# Reshaping a nanobody against acylphosphatase

Let's begin with a lysine. It sits on a helix of our target, acylphosphatase from Nitrososphaeria, near an exposed β-strand, and it offers a binder both a positive charge and a greasy stem.

Here is the target: MNDLDWNKDGQIKVRVHIIVKGKVQGVYFRQNAQRVCNGYGVTGWVRNMEDGSVETILEGDKNSVEDAISWFKVGPPSAHVEKIELRYDRYSGEFQDFKINY

And here is our starting nanobody: DVQLVESGGGLVQPGGSLRLSCAYSGSTGLITSVDWYRQAPGKERELVAGIKFNYGGGADSTNYADSVKGRFTISRDSAKNTVYLQMNSLKPEDTAVYYCNAMELKGGLHTAYWGQGTQVTVSS

Here is the predicted structure of the unmutated complex.
């Protein structure tokens, strides 16, 4: 009966790994991502990759994470996001805030 | 890679209607959702409407920005690989470039692709 009652347990928690491609470094992407994720209550981290992309892990309730994903598709005003790739994983609960990793 | 082509934009008077089309092709995986965004001059790109495809025989799931609820309707025709945005009761503030964004699922990876956009101008 758990499958039939799944939606009664409240929030669905998700984890997503995202690679953001385009003109996404040197445009305050990470700083804005932190502000946005903090506003949604999404935890995790964001970092610049050596190939010019931005990598992030997001955890939180499904709706908040999906709102953050919608922001990552666009990025801050100075960015030009060409493509994002993402993979859903099992929620871990390991993060207490949203950090910029260097 | 998935290619997206928007069409159906144009100049229309306030109160008029337009139907936008987003034709998708080139997918080797499963298209799981299509969203419409818009970007007005000097503003950030914003989500307008979305449709999540239901492959299990039930209805698709749709969502709308508050500013367009009751006026815009998103739908799809899977035989034509096309998602539509029916826009009724258009207002000058609906003037923007409209972009579609499709999510492809392939081998456990979700990839989002943008179209090039179509201009909608609502002006008397």
């Amino acid at each position: 009966m758990n499958d039939l009652d799944w939606n009664k347990d409240g929030q669905i928690k998700v984890r997503v790994h995202i690679i953001v491609k385009g003109k996404v470094q040197g445009v305050y992407f990470r700083q804005n991502a932190q502000r946005v994720c903090n506003g949604y209550g999404v935890t995790g981290w964001v970092r610049n990759m050596e190939d010019g992309s931005v990598e992030t892990i997001l955890e939180g309730d499904k709706n908040s994470v999906e709102d953050a994903i919608s922001w990552f598709k666009v990025g801050p005003p100075s960015a030009h996001v060409e493509k994002i790739e993402l993979r859903y994983d099992r929620y871990s609960g390991e993060f207490q805030d949203f950090k910029i990793n260097y | 890679d998935v290619q997206l082509v928007e069409s159906g934009g144009g100049l229309v008077q306030p109160g008029g209607s337009l139907r936008l089309s987003c034709a998708y092709s080139g997918s080797t995986g499963l298209i799981t959702s299509v969203d419409w965004y818009r970007q007005a001059p000097g503003k950030e790109r914003e989500l307008v409407a979305g449709i999540k495809f239901n492959y299990g025989g039930g209805a698709d799931s749709t969502n709308y920005a508050d500013s367009v609820k009751g006026r815009f309707t998103i739908s799809r025709d899977s035989a034509k690989n096309t998602v539509y945005l029916q826009m009724n009761s258009l207002k000058p503030e609906d003037t923007a470039v409209y972009y579609c964004n499709a999510m492809e699922l392939k081998g456990g990876l979700h990839t989002a692709y943008w179209g090039q956009g179509t201009q909608v101008t609502v002006s008397s």

Everything we say about structures and binding comes from computational prediction rather than measurement. Numbering runs sequentially along each chain, without an antibody scheme.

Our lysine is the target's Lys73, and the binder meets it with Asp35, Asn101 and Trp114. The binder's CDR3 loop also runs along the target's strand from Lys83 to Tyr88, pairing backbone to backbone. This design is our first lead, and each candidate is built from the current lead and compared with it.

## 1. L109V

We start with mutant L109V, and predicted binding is diminished. The CDR3 leucine lies against the target's Glu85 and Arg87, whereas with valine no reliable complex emerges. The shorter side chain may not reach their stems.

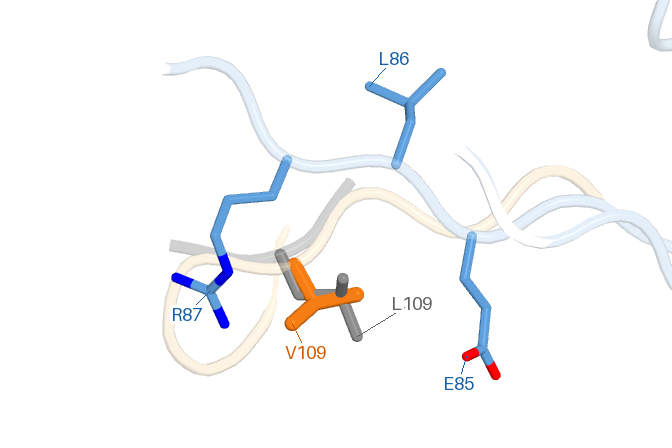
L109V beside the target's Glu85, Leu86 and Arg87, with the old side chain gray, the new one orange and target residues blue. Only one of the repeated predictions is pictured each time, with dashes for its possible hydrogen bonds; some don't hold up in repeat predictions, and the text doesn't count them.

## 2. K52L

With K52L, the predicted hold on the target loosens. This CDR2 lysine forms a salt bridge with the target's Glu66, though it also sits near the like-charged Lys62. Leucine cannot make that bridge, which may be why the model finds no dependable placement.

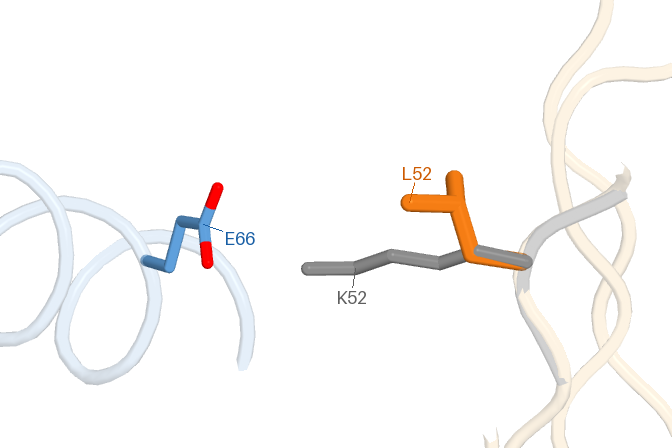
K52L, overlaid on the earlier pose, near the target's Glu66.

## 3. H110L/T111K

H110L/T111K presumably makes the binder inferior to the current lead in modelled binding. In CDR3, His110 pairs with the backbone of the target's Leu86 and touches Leu86 and Tyr88, while Thr111 rests on the target's Lys83 and Glu85. The double mutant has no convincing pose, and this candidate alone cannot tell us which mutation is responsible.

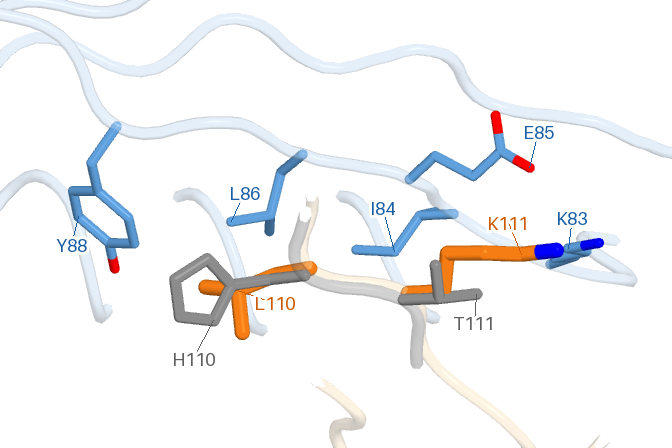
H110L/T111K, overlaid on the earlier pose, along the target's Lys83 to Leu86 and Tyr88.

## 4. N101Q

Next is N101Q, and computed binding is diminished. Asn101 in CDR3 hydrogen-bonds to the target's Lys73 and lies against it. Glutamine puts the same amide one carbon farther out, perhaps too far, and the docking becomes uncertain.

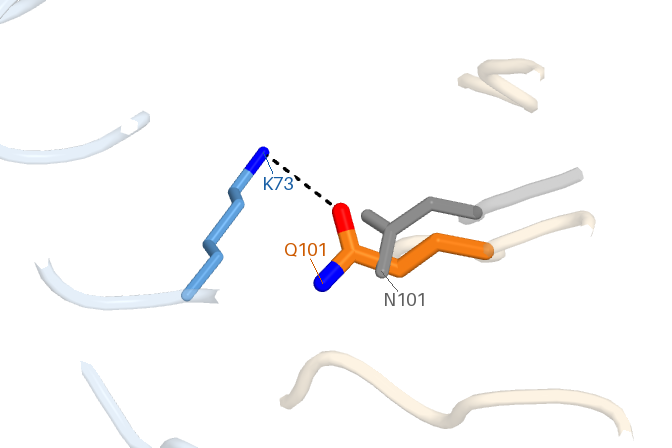
N101Q beside the target's Lys73.

## 5. T32I

With T32I, the binder's expected grip loosens. Thr32 in CDR1 has no lasting contact with the target, and the more hydrophobic isoleucine version cannot be placed reliably. The contacts don't explain this one.

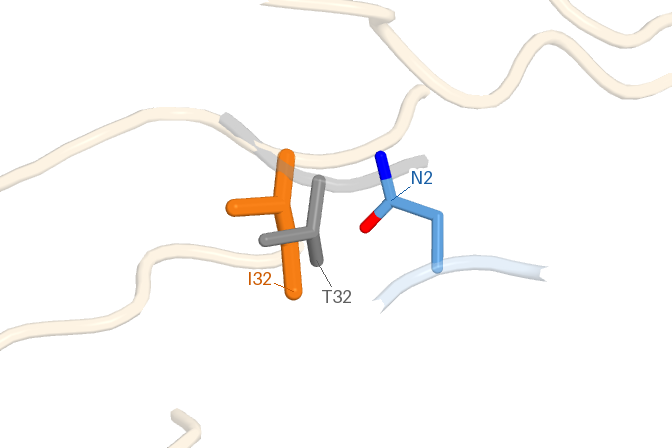
T32I near the target's Asn2.

## 6. H110L

H110L on its own is predicted to bind better, and it becomes the current lead. Like histidine, leucine pairs with the backbone of the target's Leu86 and leans on Leu86 and Tyr88. A fully nonpolar side chain probably suits those hydrophobic neighbours better.

This also points to T111K as the trouble in candidate 3, possibly because it brings a positive charge up to the target's Lys83.

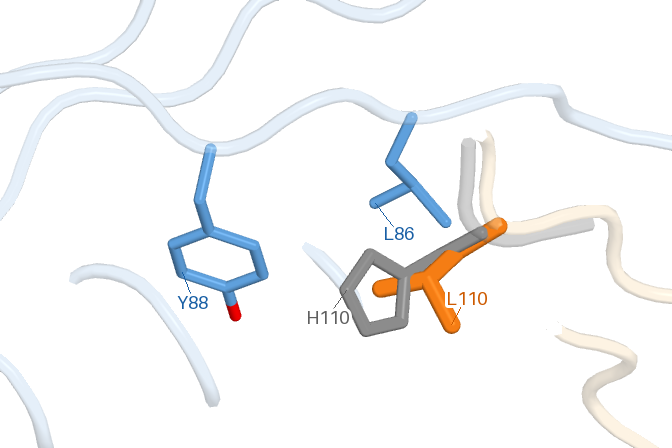
H110L against the target's Leu86 and Tyr88.

## 7. K52Q/G108N

For mutant K52Q/G108N, predicted binding drops. Glutamine in CDR2 gives up the salt bridge to the target's Glu66. In CDR3, Gly108 makes a backbone hydrogen bond to the target's Arg87, but asparagine only grazes Leu86 and Arg87. The binder's Glu44 also leaves the target's Pro77. Either mutation could be to blame.

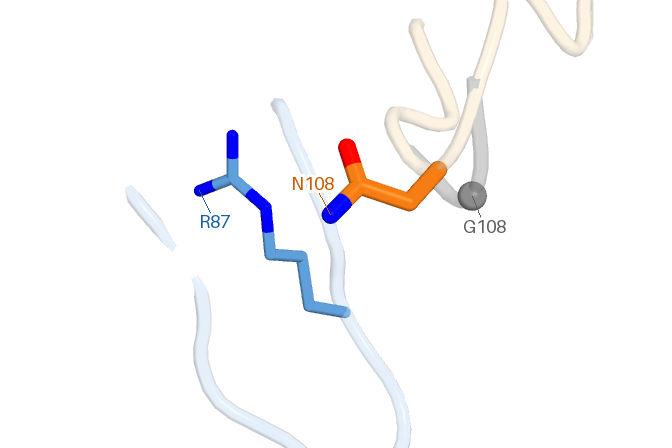
G108N beside the target's Arg87.

## 8. M103Y

With M103Y, the modelled hold slackens. Met103 in CDR3 rests on the target's Leu86, and with tyrosine we get no trustworthy complex. A flexible chain may fit where a rigid ring cannot.

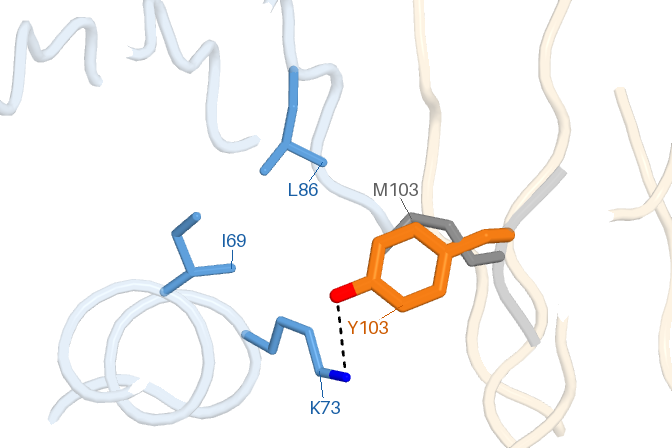
M103Y among the target's Ile69, Lys73 and Leu86.

## 9. N101Q

N101Q, now on the Leu110 background, is expected to bind far worse than the current lead. Asparagine's hydrogen bond and packing with the target's Lys73 again give way to an uncertain pose. Seeing this twice suggests there is little room for a longer side chain.

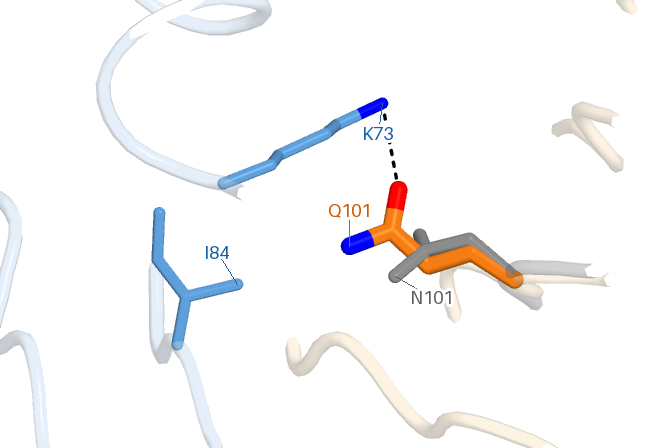
N101Q near the target's Lys73 and Ile84.

## 10. G108N/Y113H

Take G108N/Y113H, and computed binding is diminished. In the lead's CDR3, Gly108 bonds to the target's Arg87 and Tyr113 just brushes the target's Lys83, but the mutant has no settled placement. Both candidates carrying G108N have lost ground, so the loop may need glycine's flexibility, although neither isolates that mutation.

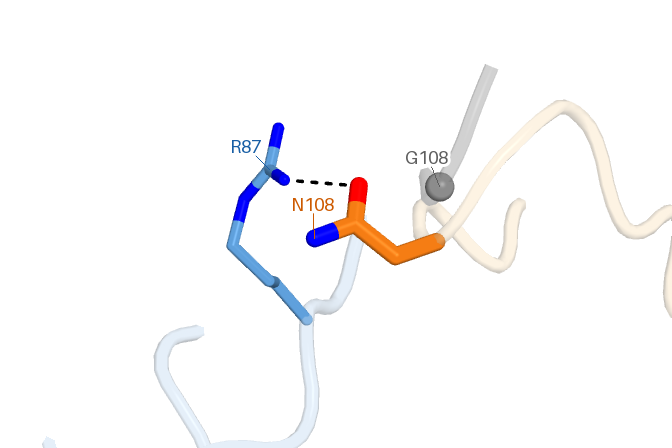
G108N next to the target's Arg87.

## 11. A112L

With A112L, the predicted hold tightens, and we carry it forward. This CDR3 alanine touches the target's Ile84 and pairs with its backbone. Leucine keeps both interactions and also reaches the target's Lys73, plausibly filling space between strand and helix.

Meanwhile the binder's Tyr113 settles against the target's Lys83. The binder's Lys52 loses its salt bridge, and its Asn101 lets go of the target's Lys73, so those contacts appear dispensable in this design.

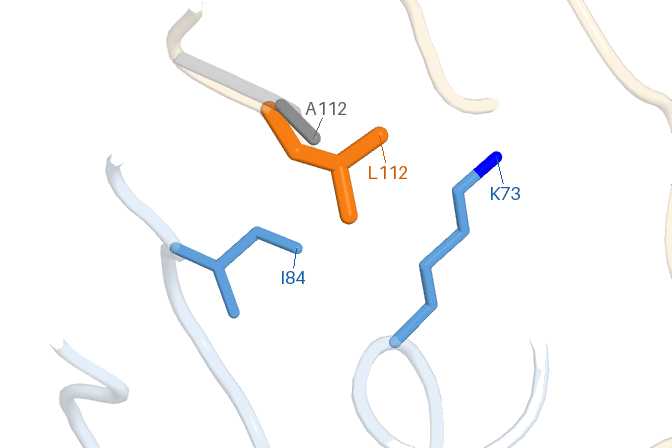
A112L between the target's Lys73 and Ile84.

## 12. S33A

S33A leaves the binder about level with the current lead in expected binding, and we keep the serine. Neither side chain at this CDR1 position steadily touches the target. The binder's nearby Asp35 loses its salt bridge to the target's Lys73, apparently at little cost.

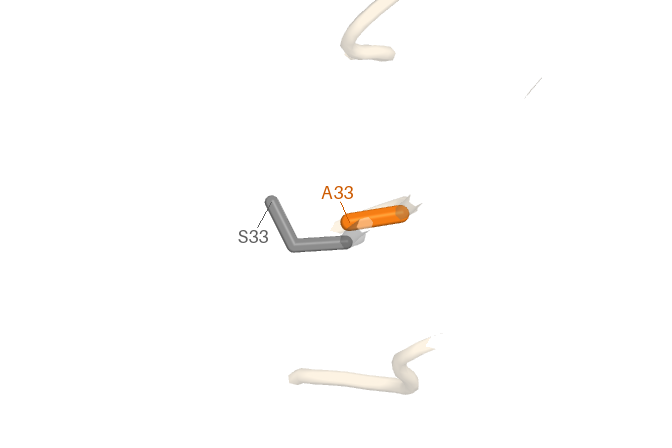
S33A, with no target residue close enough to draw.

## 13. T32I/G56S

For mutant T32I/G56S, predicted binding is enhanced, and this is our new lead. Where Thr32 had no steady partner, isoleucine now lies against Trp6, in a loop near the target's N-terminus. Position 56 in CDR2 makes no lasting contact as glycine or serine.

Hydrophobic packing on the tryptophan ring is an attractive explanation. But remember that T32I alone lost ground on the starting design, so the new background or G56S may matter too.

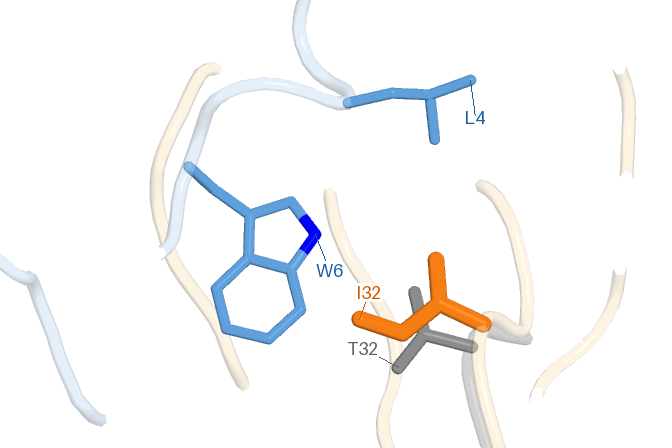
T32I beside the target's Leu4 and Trp6.

## 14. I32F

With I32F, the computed hold loosens sharply. Phenylalanine loses isoleucine's contact with the target's Trp6, and the interface rearranges. The binder's Asp1, Leu109 and Trp114 lose interactions with the target's Lys83, Arg87 and Lys73 backbone, respectively.

The binder's Tyr37, Glu44 and Lys52 pick up the target's Ser70 backbone, Pro77 and Glu66, which evidently does not compensate. The ring may be too bulky to sit as isoleucine does.

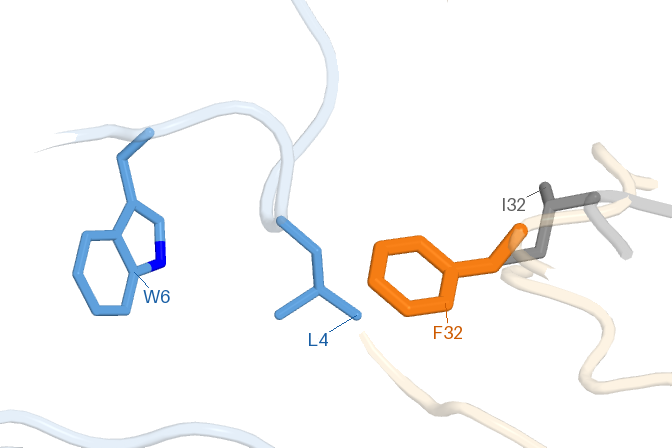
I32F near the target's Leu4 and Trp6.

## 15. L112M

In modelled binding, L112M falls short of the current lead. Methionine keeps leucine's packing on the target's Lys73 and Ile84, along with the backbone pairing. The contacts don't distinguish them, though branched leucine may fill the space more snugly.

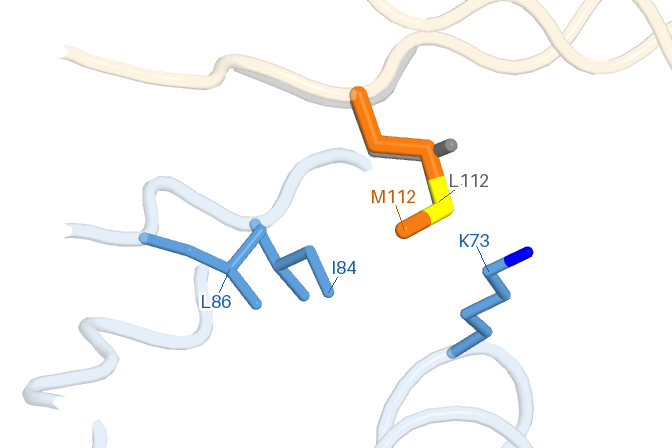
L112M among the target's Lys73, Ile84 and Leu86.

## 16. L105K/L112K

Now L105K/L112K, and predicted binding is greatly diminished. In the lead's CDR3, Leu105 covers the target's Asp3, Leu4 and Trp6, and Leu112 sits between the target's Lys73 and Ile84. With lysines, no credible complex remains. Charge in largely greasy surroundings is a likely cause, but we cannot apportion the loss.

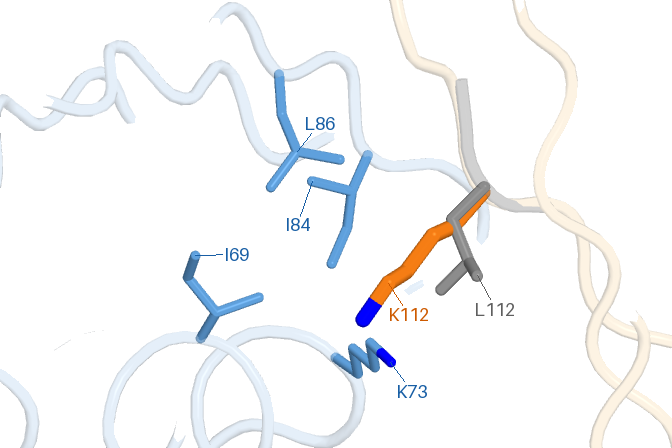
L112K, overlaid on the earlier pose, among the target's Ile69, Lys73, Ile84 and Leu86.

## 17. I32S/L109E

With I32S/L109E, the expected grip weakens drastically. The binder's Ile32 packs against the target's Trp6, and its Leu109 against the target's Arg87. Both become polar, and the pose is no longer reliable. Glutamate could in principle pair with that arginine, but the target's Glu85 is close by, and serine offers tryptophan little surface. Either change may contribute.

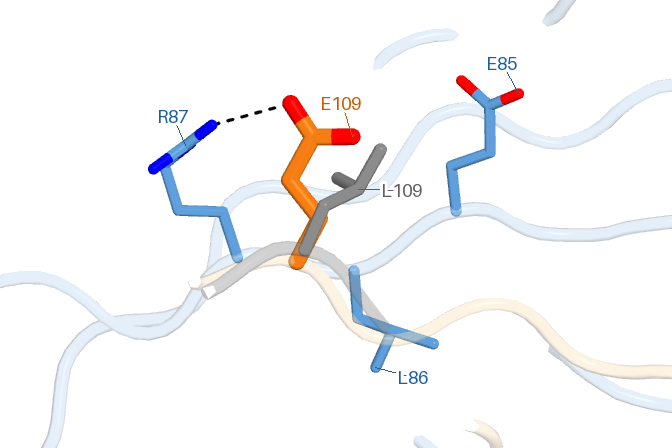
L109E beside the target's Glu85, Leu86 and Arg87.

## 18. L109F/L112Y

L109F/L112Y is predicted to make a much poorer binder than the current lead. Rings replace the CDR3 leucines that meet the target's Arg87 and its Lys73 and Ile84, and the model cannot dock the result with confidence. One or both rings may crowd the paired strands.

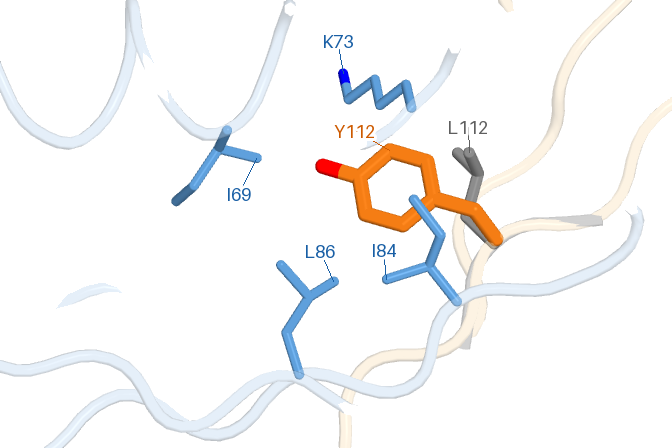
L112Y, overlaid on the earlier pose, among the target's Ile69, Lys73, Ile84 and Leu86.

## 19. I32M/L110Y

For mutant I32M/L110Y, computed binding is diminished. In the lead, both positions touch the target's Trp6, and now neither does. Tyrosine keeps the backbone pairing with the target's Leu86 and the packing on Leu86 and Tyr88, while the binder's Asp1 loses its salt bridge to the target's Lys83. Uncovering the tryptophan may be the cost, though neither mutation is isolated.

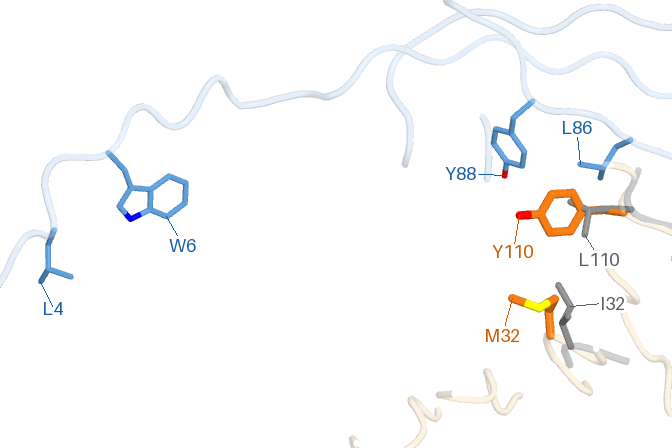
I32M/L110Y around the target's Leu4, Trp6, Leu86 and Tyr88.

## What this target wants

Our best design is candidate 13, which carries T32I/G56S/H110L/A112L. It has a confidently modelled interface and is predicted to bind far better than the starting nanobody.

Here is its sequence: DVQLVESGGGLVQPGGSLRLSCAYSGSTGLIISVDWYRQAPGKERELVAGIKFNYSGGADSTNYADSVKGRFTISRDSAKNTVYLQMNSLKPEDTAVYYCNAMELKGGLLTLYWGQGTQVTVSS

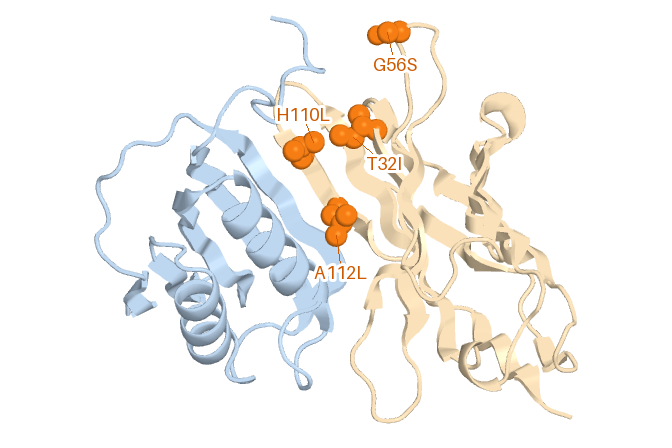
The final complex, with the target pale blue, the binder pale orange and the side chains changed from the start as orange spheres.

The predictions favor a CDR3 that pairs its backbone with the target's Ile84 and Leu86, using leucines at binder positions 112 and 110. Leu112 reaches the target's Lys73, and Leu110 spans the target's Trp6, Leu86 and Tyr88. The binder's Ile32 and Leu105 add aliphatic cover for that tryptophan.

Around this core, the models favor the binder's flexible Met103 on the target's Leu86, and its Gly108 and Leu109 at the target's Arg87. The binder's Thr111, Tyr113 and acidic Asp1 meet the target's Lys83.

They disfavor aromatic rings at binder positions 32 and 103, a longer amide at 101, valine at 109 and methionine at 112. Less certainly, since those mutations came in pairs, they disfavor lysine at 111 and charges or rings in place of the contact leucines.

As for the target's Lys73, where we began, the preferred design surrounds it with Asp35 for its charge, Trp114 for its backbone and flank, and Leu112 for nonpolar packing.